# Designing an antibody Fv against the flagellar chaperone FliS

The target was the flagellar secretion chaperone FliS from Bacillota.

Target sequence (residues cited without a prefix): MLTGTPHQQNAALNQYRNTAVQTAAPEKLLLMLYDGAIRFLQQAIKAIESKKPNEAHQNIVKAQNIIVELTVTLNMDYPISHNLKSLYDFFFQHLVQANIKKDAKMIEDIVELLSDLRKTWEEAARIAKSQSHSGGAAGV

Starting Fv (heavy chain H: and light chain L:, each numbered sequentially): VH: QVQLVQSGAEVKKPGASVKVSCKASGYGVRLRLINWVRQAPGQGLEWIGWINLLIGETKYNEKFKGRVTMTRDTSISTAYMELSRLRSDDTAVYYCATDISGFGLGLAYWGQGTLVTVSS VL: DIQMTQSPSSLSASVGDRVTITCKASQNISNFLAWFQQKPGKAPKALIYSASNLQSGVPSRFSGSGSGTDFTLTISSLQPEDFATYYCQQIKSPPFTFGQGTKLEIK

This is the structural model for those sequences.
């Protein structure tokens, strides 16, 4: 993968998502998207601390693209999706302000919230896997 | 492990207001919706509404709209439910409960309940 | 509003019995249904989420089934601690209504 265009970043995100969908459960895809967003935001924090505002901007935008992807893939027929949309909208707007101010602490707040959300999804995936497995063995 | 601790019992006269608190602690509580549910003596459960603890967004059961206000203080992870213009049929145990809408676990954790008695 | 109707309203049973409680929604709620157990003087305890998924820490003798409008909670072998009131709740659309409850009594 050796293209140098701005399209490269969107292509990498699409490749990540497409690979996970074909080879992993939906919960695993979700966790990978959270991990990607967190990594970009951590890179943005480092860029701000190193006084590289253009690099910080690029990484914040990459994280925001992942948040948009999380948002647009929600099935709004499910009532739980409305709360997730509100959370994702909050994260996106908070990152707009963090990017304007180049405020690493605001980005850290979002990293912490995304990490908490990731852990909750990870635990839900573990419980669901455990319940599927217990049908054939000693019960739970 | 999530824990919800509610404020103590209240006795009120008709026409007054009551404000019940629900302090949330444990993993991930800032991301959770705090639901309020009540149960009149000898009766079933009735959903009042929810508040998003982080954002402060609310959804109310239309039955209570105009009389219920839900607020929160994010610094102490506490939700509040205020019910105004109390009537005797508002006598109930008021519960808070957690719901994380993206995770399919429903109302997994409940507070101990707060008895509100409305009598003249 | 979506009405949730439980049957029966009350039920007498013996330890070891298989017990079935039903919950009917006035419109399609897909699998957005939860089951709760409540003992006198206590807060409700979550049993089942998404119609059929067992909440963590709930004994495997409890199971849920159904989709759309008709849902069932089953206790395969009743234990002394299972005597309680049981509620279903729809979480498809607000207001998130509960069924009227089913009181399970010892015979």
């Amino acid at each position: 993968m050796l293209t140098g265009t701005p399209h490269q970043q969107n292509a990498a995100l699409n490749q990540y998502r497409n690979t996970a969908v074909q080879t992993a459960a939906p919960e695993k895809l979700l966790l990978m998207l959270y991990d990607g967003a967190i990594r970009f935001l951590q890179q943005a924090i480092k860029a701000i601390e190193s006084k590289k505002p253009n690099e910080a901007h690029q990484n914040i935008v990459k994280a925001q693209n992942i948040i948009v992807e999380l948002t647009v893939t929600l099935n709004m027929d499910y009532p739980i999706s409305h709360n997730l949309k509100s959370l994702y909208d909050f994260f996106f707007q908070h990152l707009v302000q963090a990017n304007i101010k180049k405020d690493a602490k605001m980005i850290e707040d979002i990293v912490e919230l995304l990490s908490d959300l990731r852990k909750t999804w990870e635990e839900a995936a573990r419980i669901a896997k455990s319940q599927s497995h217990s049908g054939g063995a000693a019960g739970v | 492990q999530v824990q919800l601790v509610q404020s103590g019992a209240e006795v009120k006269k008709p026409g007054a207001s009551v404000k019940v608190s629900c302090k949330a602690s444990g993993y991930g509580v800032r991301l959770r919706l705090i639901n309020w549910v009540r149960q009149a003596p000898g009766q079933g459960l009735e959903w009042i509404g929810w508040i998003n603890l982080l954002i402060g967004e609310t959804k109310y059961n239309e039955k209570f709209k105009g009389r219920v206000t839900m607020t929160r203080d994010t610094s102490i992870s506490t939700a509040y439910m205020e019910l105004s213009r109390l009537r005797s049929d508002d006598t109930a145990v008021y519960y808070c409960a957690t719901d994380i809408s993206g995770f399919g676990l429903g109302l997994a954790y409940w507070g101990q309940g707060t008895l509100v008695t409305v009598s003249s | 509003d979506i009405q949730m109707t439980q049957s029966p309203s009350s039920l007498s049973a013996s330890v070891g019995d298989r017990v079935t409680i039903t919950c009917k929604a006035s419109q399609n709620i897909s699998n957005f249904l939860a089951w709760f157990q409540q003992k006198p003087g206590k807060a409700p305890k979550a049993l089942i989420y998404s119609a059929s998924n067992l909440q963590s820490g709930v004994p495997s003798r409890f199971s849920g089934s159904g989709s759309g409008t008709d849902f069932t909670l089953t206790i395969s072998s009743l234990q002394p601690e299972d005597f309680a009131t049981y509620y279903c709740q729809q979480i498809k659309s607000p207001p998130f209504t509960f069924g009227q409850g089913t009181k399970l009594e010892i015979k």

All complexes described here were computer models, and the binding outcomes drawn from them are predictions, not measurements.

## Light-chain contacts and the heavy-chain loops

The first mutant combined L:L54Q, L:I91W and L:K92Y, and its predicted affinity was lower than that of the starting design, which remained the incumbent. The backbone hydrogen bond from L:54 to Q131 disappeared, as did the bond from L:K92 to the backbone of D77. Both new aromatic rings only grazed P79, and new heavy-chain contacts with K119 and I80 apparently did not compensate.

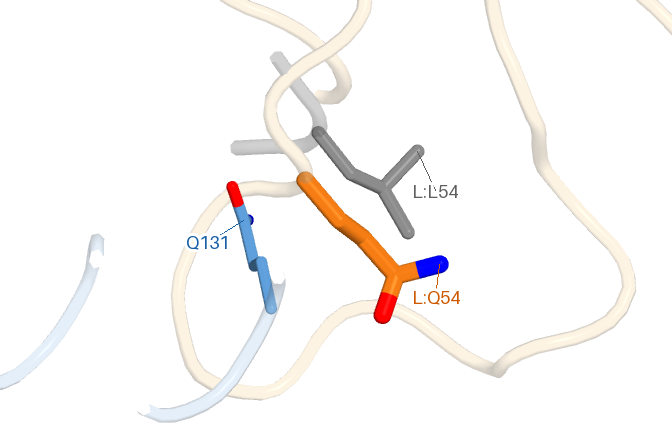
L:L54Q near Q131, with the old side chain in gray, the new one in orange and target residues in blue. Throughout, dashed lines are the polar contacts of just the one model drawn; the text follows the consensus of the predictions, so the two can differ.

With H:L31K, H:L54Y and H:S101R, predicted affinity was much lower, and the complex could not be modelled reliably. In the incumbent, H:L31 lay against L87, D116 and L117, and H:L54 against F90 and L113. A charge and a bulky ring may have suited this largely hydrophobic surface poorly, although the swaps were not separated.

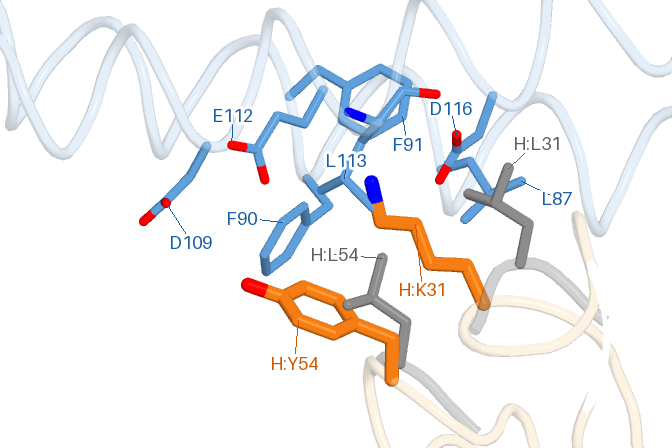
H:L31K and H:L54Y laid onto the earlier pose, near L87, F90, L113 and D116.

H:L33K, H:S101R and L:L54I together gave a lower predicted affinity. The binder shifted, but H:K33 kept the contact with N83, L:I54 kept the bond to Q131, and H:R101 reached I127. These contacts did not explain the decline.

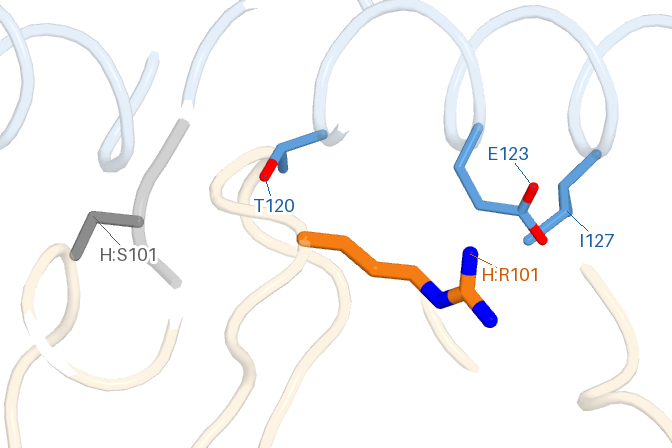
H:S101R near T120, E123 and I127, with the old binder laid onto the new pose.

## CDR-H3 and its flanking loops

The single swap H:F103P made predicted affinity much higher, and this mutant became the incumbent. The phenylalanine had rested against T120, W121 and A124. In a shifted pose, the proline kept W121, met L84, L87 and L117, and hydrogen-bonded to N83 through its backbone. H:L105 also gained P79, while H:Y27 lost K119. The compact, rigid ring probably let the loop settle between the target's helices.

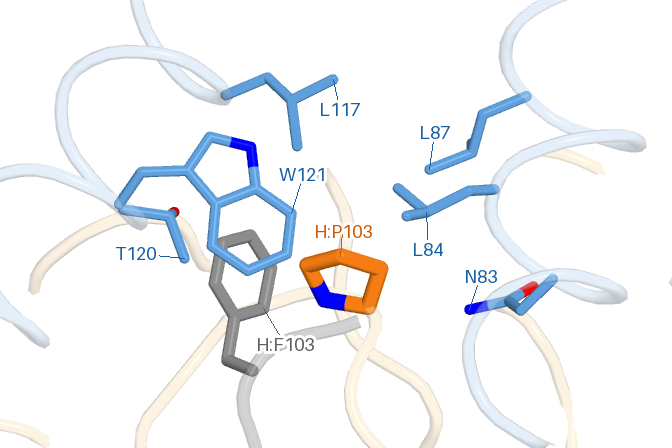
H:F103P among N83, L84, L87, L117 and W121, with the old binder laid onto the new pose.

Predicted affinity was far lower for H:L31P, H:N52H and H:P103L, which yielded no trustworthy model of the complex. This mutant altered both residues that covered L87 and L117, a plausible cause that could not be checked against new contacts.

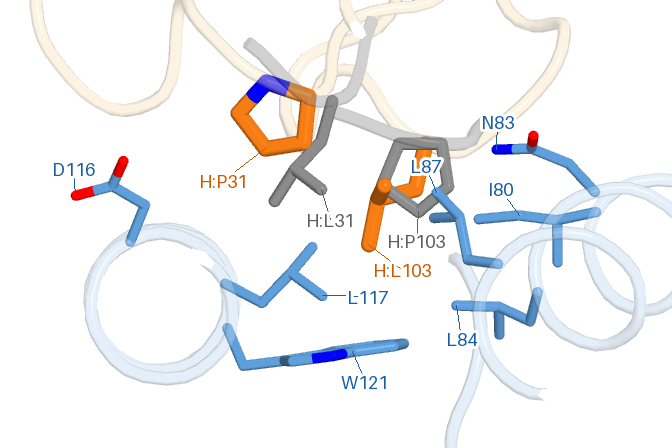
H:P103L and H:L31P near N83, L84, L87, D116 and L117.

The combination of H:L31N, H:P103Y and H:L105Q also had a much lower predicted affinity. H:N31 bonded to the L113 backbone and kept L117 but gave up L87 and D116. H:Y103 retained only W121, and H:Q105 had no lasting contact. The pose moved and the light chain lost P79 and D77, suggesting that one new hydrogen bond could not replace the hydrophobic packing.

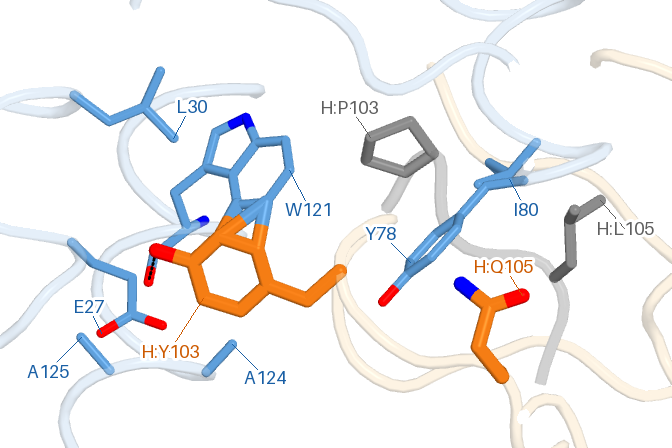
H:P103Y and H:L105Q near Y78, I80, W121 and A124, with the old binder laid onto the new pose.

Pairing H:G28H with L:K92F left predicted affinity far below the incumbent's. The histidine pressed against D116, which the glycine had only brushed, and H:S101 gained T120 as the binder moved. However, L:F92 could not reproduce the lysine's bond to D77, and L:F32 lost P79. The weakened light-chain contacts may have outweighed the gains.

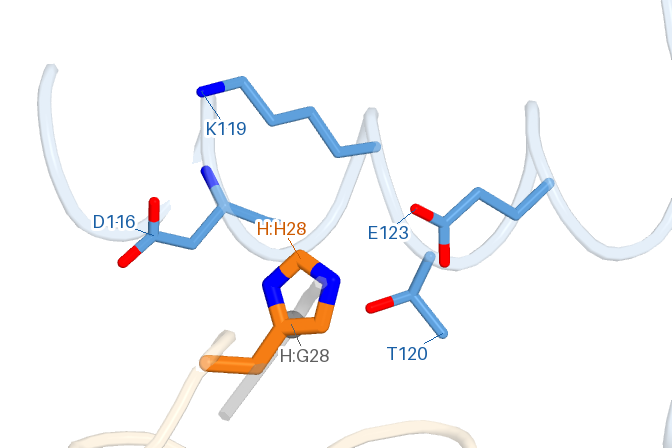
H:G28H beside D116, K119, T120 and E123.

For H:L31Y, H:E57R and L:K92W, predicted affinity was much lower and the binding mode was unresolved. These swaps replaced the leucine over L87 and L117 and the hydrogen-bond partners of S86 and D77. Crowding by the larger side chains was a possible cause.

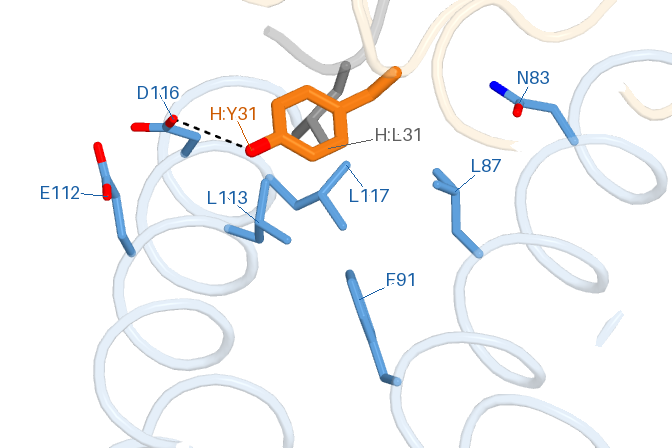
H:L31Y near L87, L113, D116 and L117.

A mutant carrying H:S101L and H:G102P had a higher predicted affinity and took over as incumbent. The serine and glycine had made only glancing contacts, whereas H:L101 lay against T120 and A124, and H:P102 against T120. H:Y27 regained K119 and hydrogen-bonded to the side chain and backbone of T120. Added nonpolar surface and a stiffer loop may both have contributed.

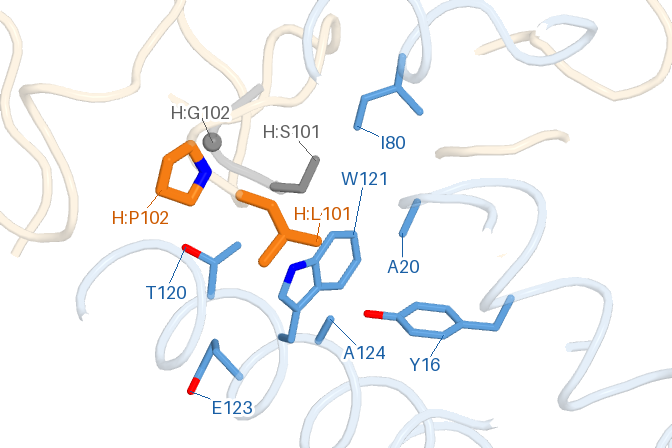
H:S101L and H:G102P near T120, W121, E123 and A124.

When H:N52H and H:P103L were introduced together, predicted affinity was much lower. The histidine, like the asparagine, only skimmed L87. H:L103 kept the backbone bond to N83 and met L84 and L87, but lost L117, and the shifted pose broke the bonds between H:Y27 and T120. Hydrophobicity at H:103 thus seemed insufficient without proline's shape, although the histidine may have shared responsibility.

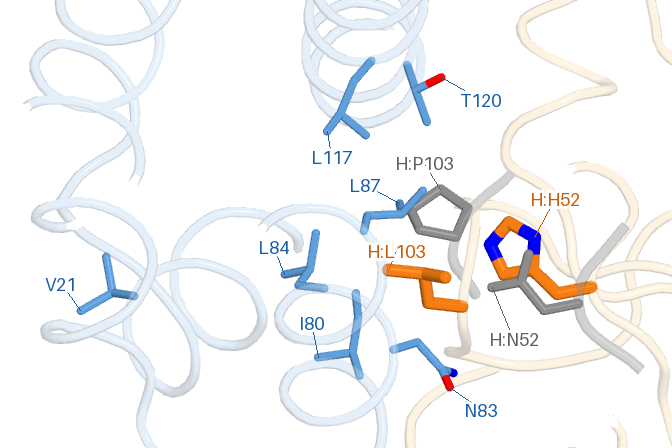
H:P103L and H:N52H near N83, L84, L87 and L117.

H:P103M with L:S52Y likewise resulted in a far lower predicted affinity. The methionine exchanged N83, L84 and L117 for W121, the residue that phenylalanine and tyrosine had also favored. L:Y52 made only faint contact with A137 and A138. In the altered pose, H:Y27 lost its bonds to T120 and H:L105 left P79.

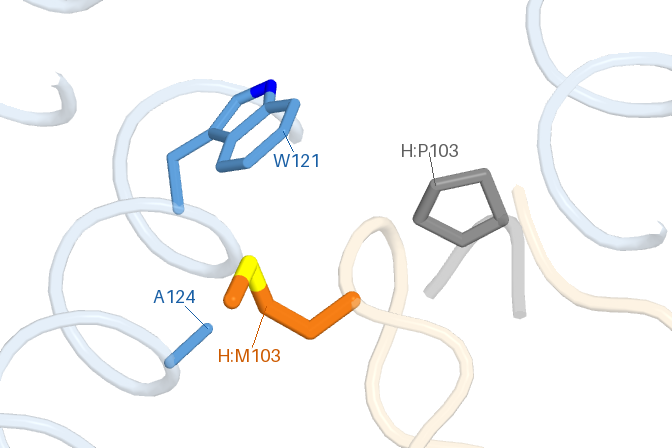
H:P103M near W121 and A124, with the old binder laid onto the new pose.

On its own, H:I100P made predicted affinity much lower. The isoleucine had only brushed I127, and the proline made no persistent contact, but the binder moved, separating H:L101 from A124 and breaking the H:Y27 bonds to T120. Proline at this position probably distorted the loop that presented the neighboring residues.

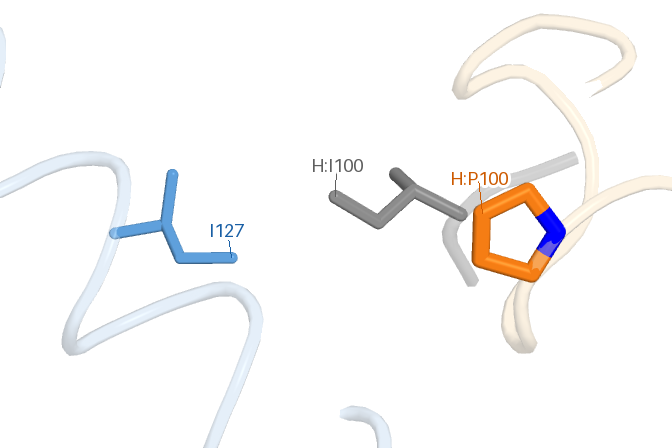
H:I100P near I127.

## The acidic patch and the light-chain edge

Swapping in H:R30F, L:L54I and L:I91L gave a much lower predicted affinity. H:R30 had formed a salt bridge with E112 and lain against L113, whereas phenylalanine offered no charge and hardly reached L113. L:I54 lost Q131, and L:L91 remained marginal at P79. The pose shifted, costing H:L54 its L113 contact and H:Y27 its T120 bonds. The missing salt bridge was a likely contributor.

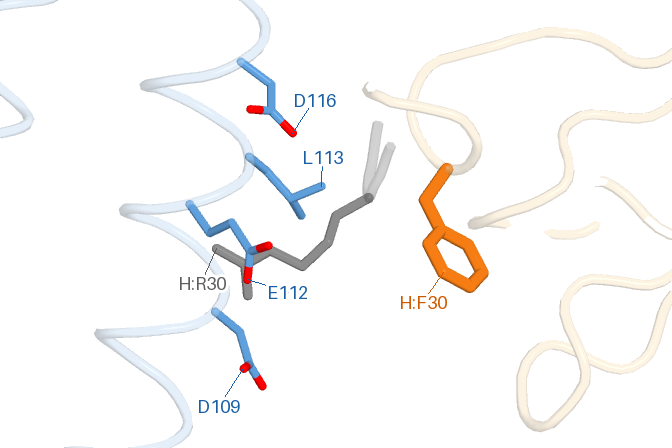
H:R30F near D109, E112, L113 and D116.

The mutant with L:F32G, L:S50R and L:L54I fell far below the incumbent in predicted affinity. Glycine removed the ring that had covered Y78 and P79, and L:R50 found no stable partner. L:I54 kept the Q131 bond and added A138, but the binder moved and CDR-H3 lost A124 and its bond to N83. The ring may have helped hold the Fv in position.

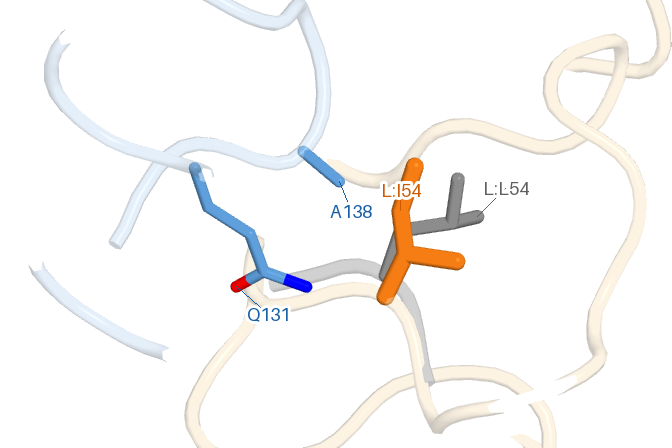
L:L54I near Q131 and A138.

## Around N83 and I127

Under H:L33T, H:N52S and H:I100Y, predicted affinity was much lower. The smaller threonine only grazed N83, and the serine and tyrosine lost their predecessors' light contacts with L87 and I127. The pose changed, and CDR-H3 again lost A124 and the N83 bond. Thinner packing or a disturbed loop could have been responsible.

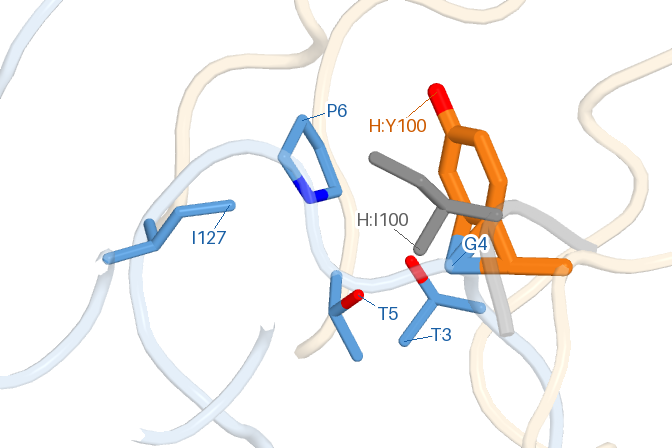
H:I100Y near I127 and target residues T3 to P6.

H:L33I, H:N52Q and the framework swap L:Y49R produced a higher predicted affinity, making this mutant the incumbent. H:I33 kept N83, H:Q52 still skimmed L87, and L:R49 lightly contacted Q131 as well as I127. The clearer changes lay elsewhere: H:W50 met N83, H:P103 met I80, and the H:P102 backbone bonded to T120. H:I55 lost L87 and H:P103 lost its bond to N83, so that bond appeared dispensable. The benefit may have been indirect and could not be assigned to one swap.

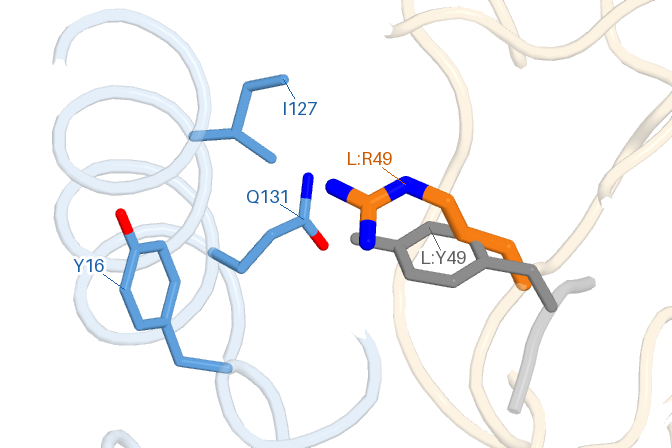
L:Y49R near Y16, I127 and Q131.

## The resulting interface

The best design carried H:L33I, H:N52Q, H:S101L, H:G102P, H:F103P and L:Y49R. Its interface was modelled with confidence, and its predicted affinity was much higher than that of the starting design.

Final sequence: VH: QVQLVQSGAEVKKPGASVKVSCKASGYGVRLRIINWVRQAPGQGLEWIGWIQLLIGETKYNEKFKGRVTMTRDTSISTAYMELSRLRSDDTAVYYCATDILPPGLGLAYWGQGTLVTVSS VL: DIQMTQSPSSLSASVGDRVTITCKASQNISNFLAWFQQKPGKAPKALIRSASNLQSGVPSRFSGSGSGTDFTLTISSLQPEDFATYYCQQIKSPPFTFGQGTKLEIK

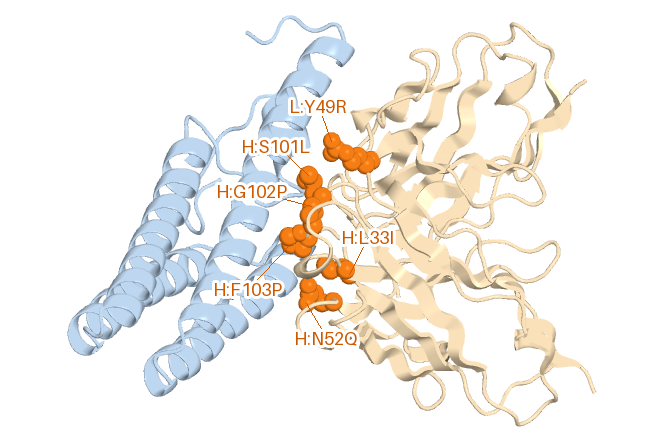
The whole final complex, with the target in pale blue, the binder in pale orange and side chains that differ from the start as orange spheres.

## What the predictions favored

The predictions favored compact nonpolar side chains on the helical surface formed by I80, L84, L87, F90, L113 and L117. Proline at H:103 had the clearest support, accompanied by H:L31, H:L54 and H:I55. H:L101 and H:P102 extended the packing toward T120 and A124, while H:I33 and H:W50 covered N83, and H:L105 and the aromatic L:F32 covered P79.

Around this core, the favored designs kept a positive charge at H:30 facing D109 and E112. They also retained hydrogen bonds from H:Y27 to T120, H:E57 to S86, L:K92 to D77 and the L:L54 backbone to Q131.

The predictions argued against proline at H:100. They also disfavored larger side chains at H:103, replacement of H:L31, arginine at H:101, aromatics at L:92, and loss of H:R30 or L:F32. Most of that evidence came from combined swaps, so those preferences were less certain.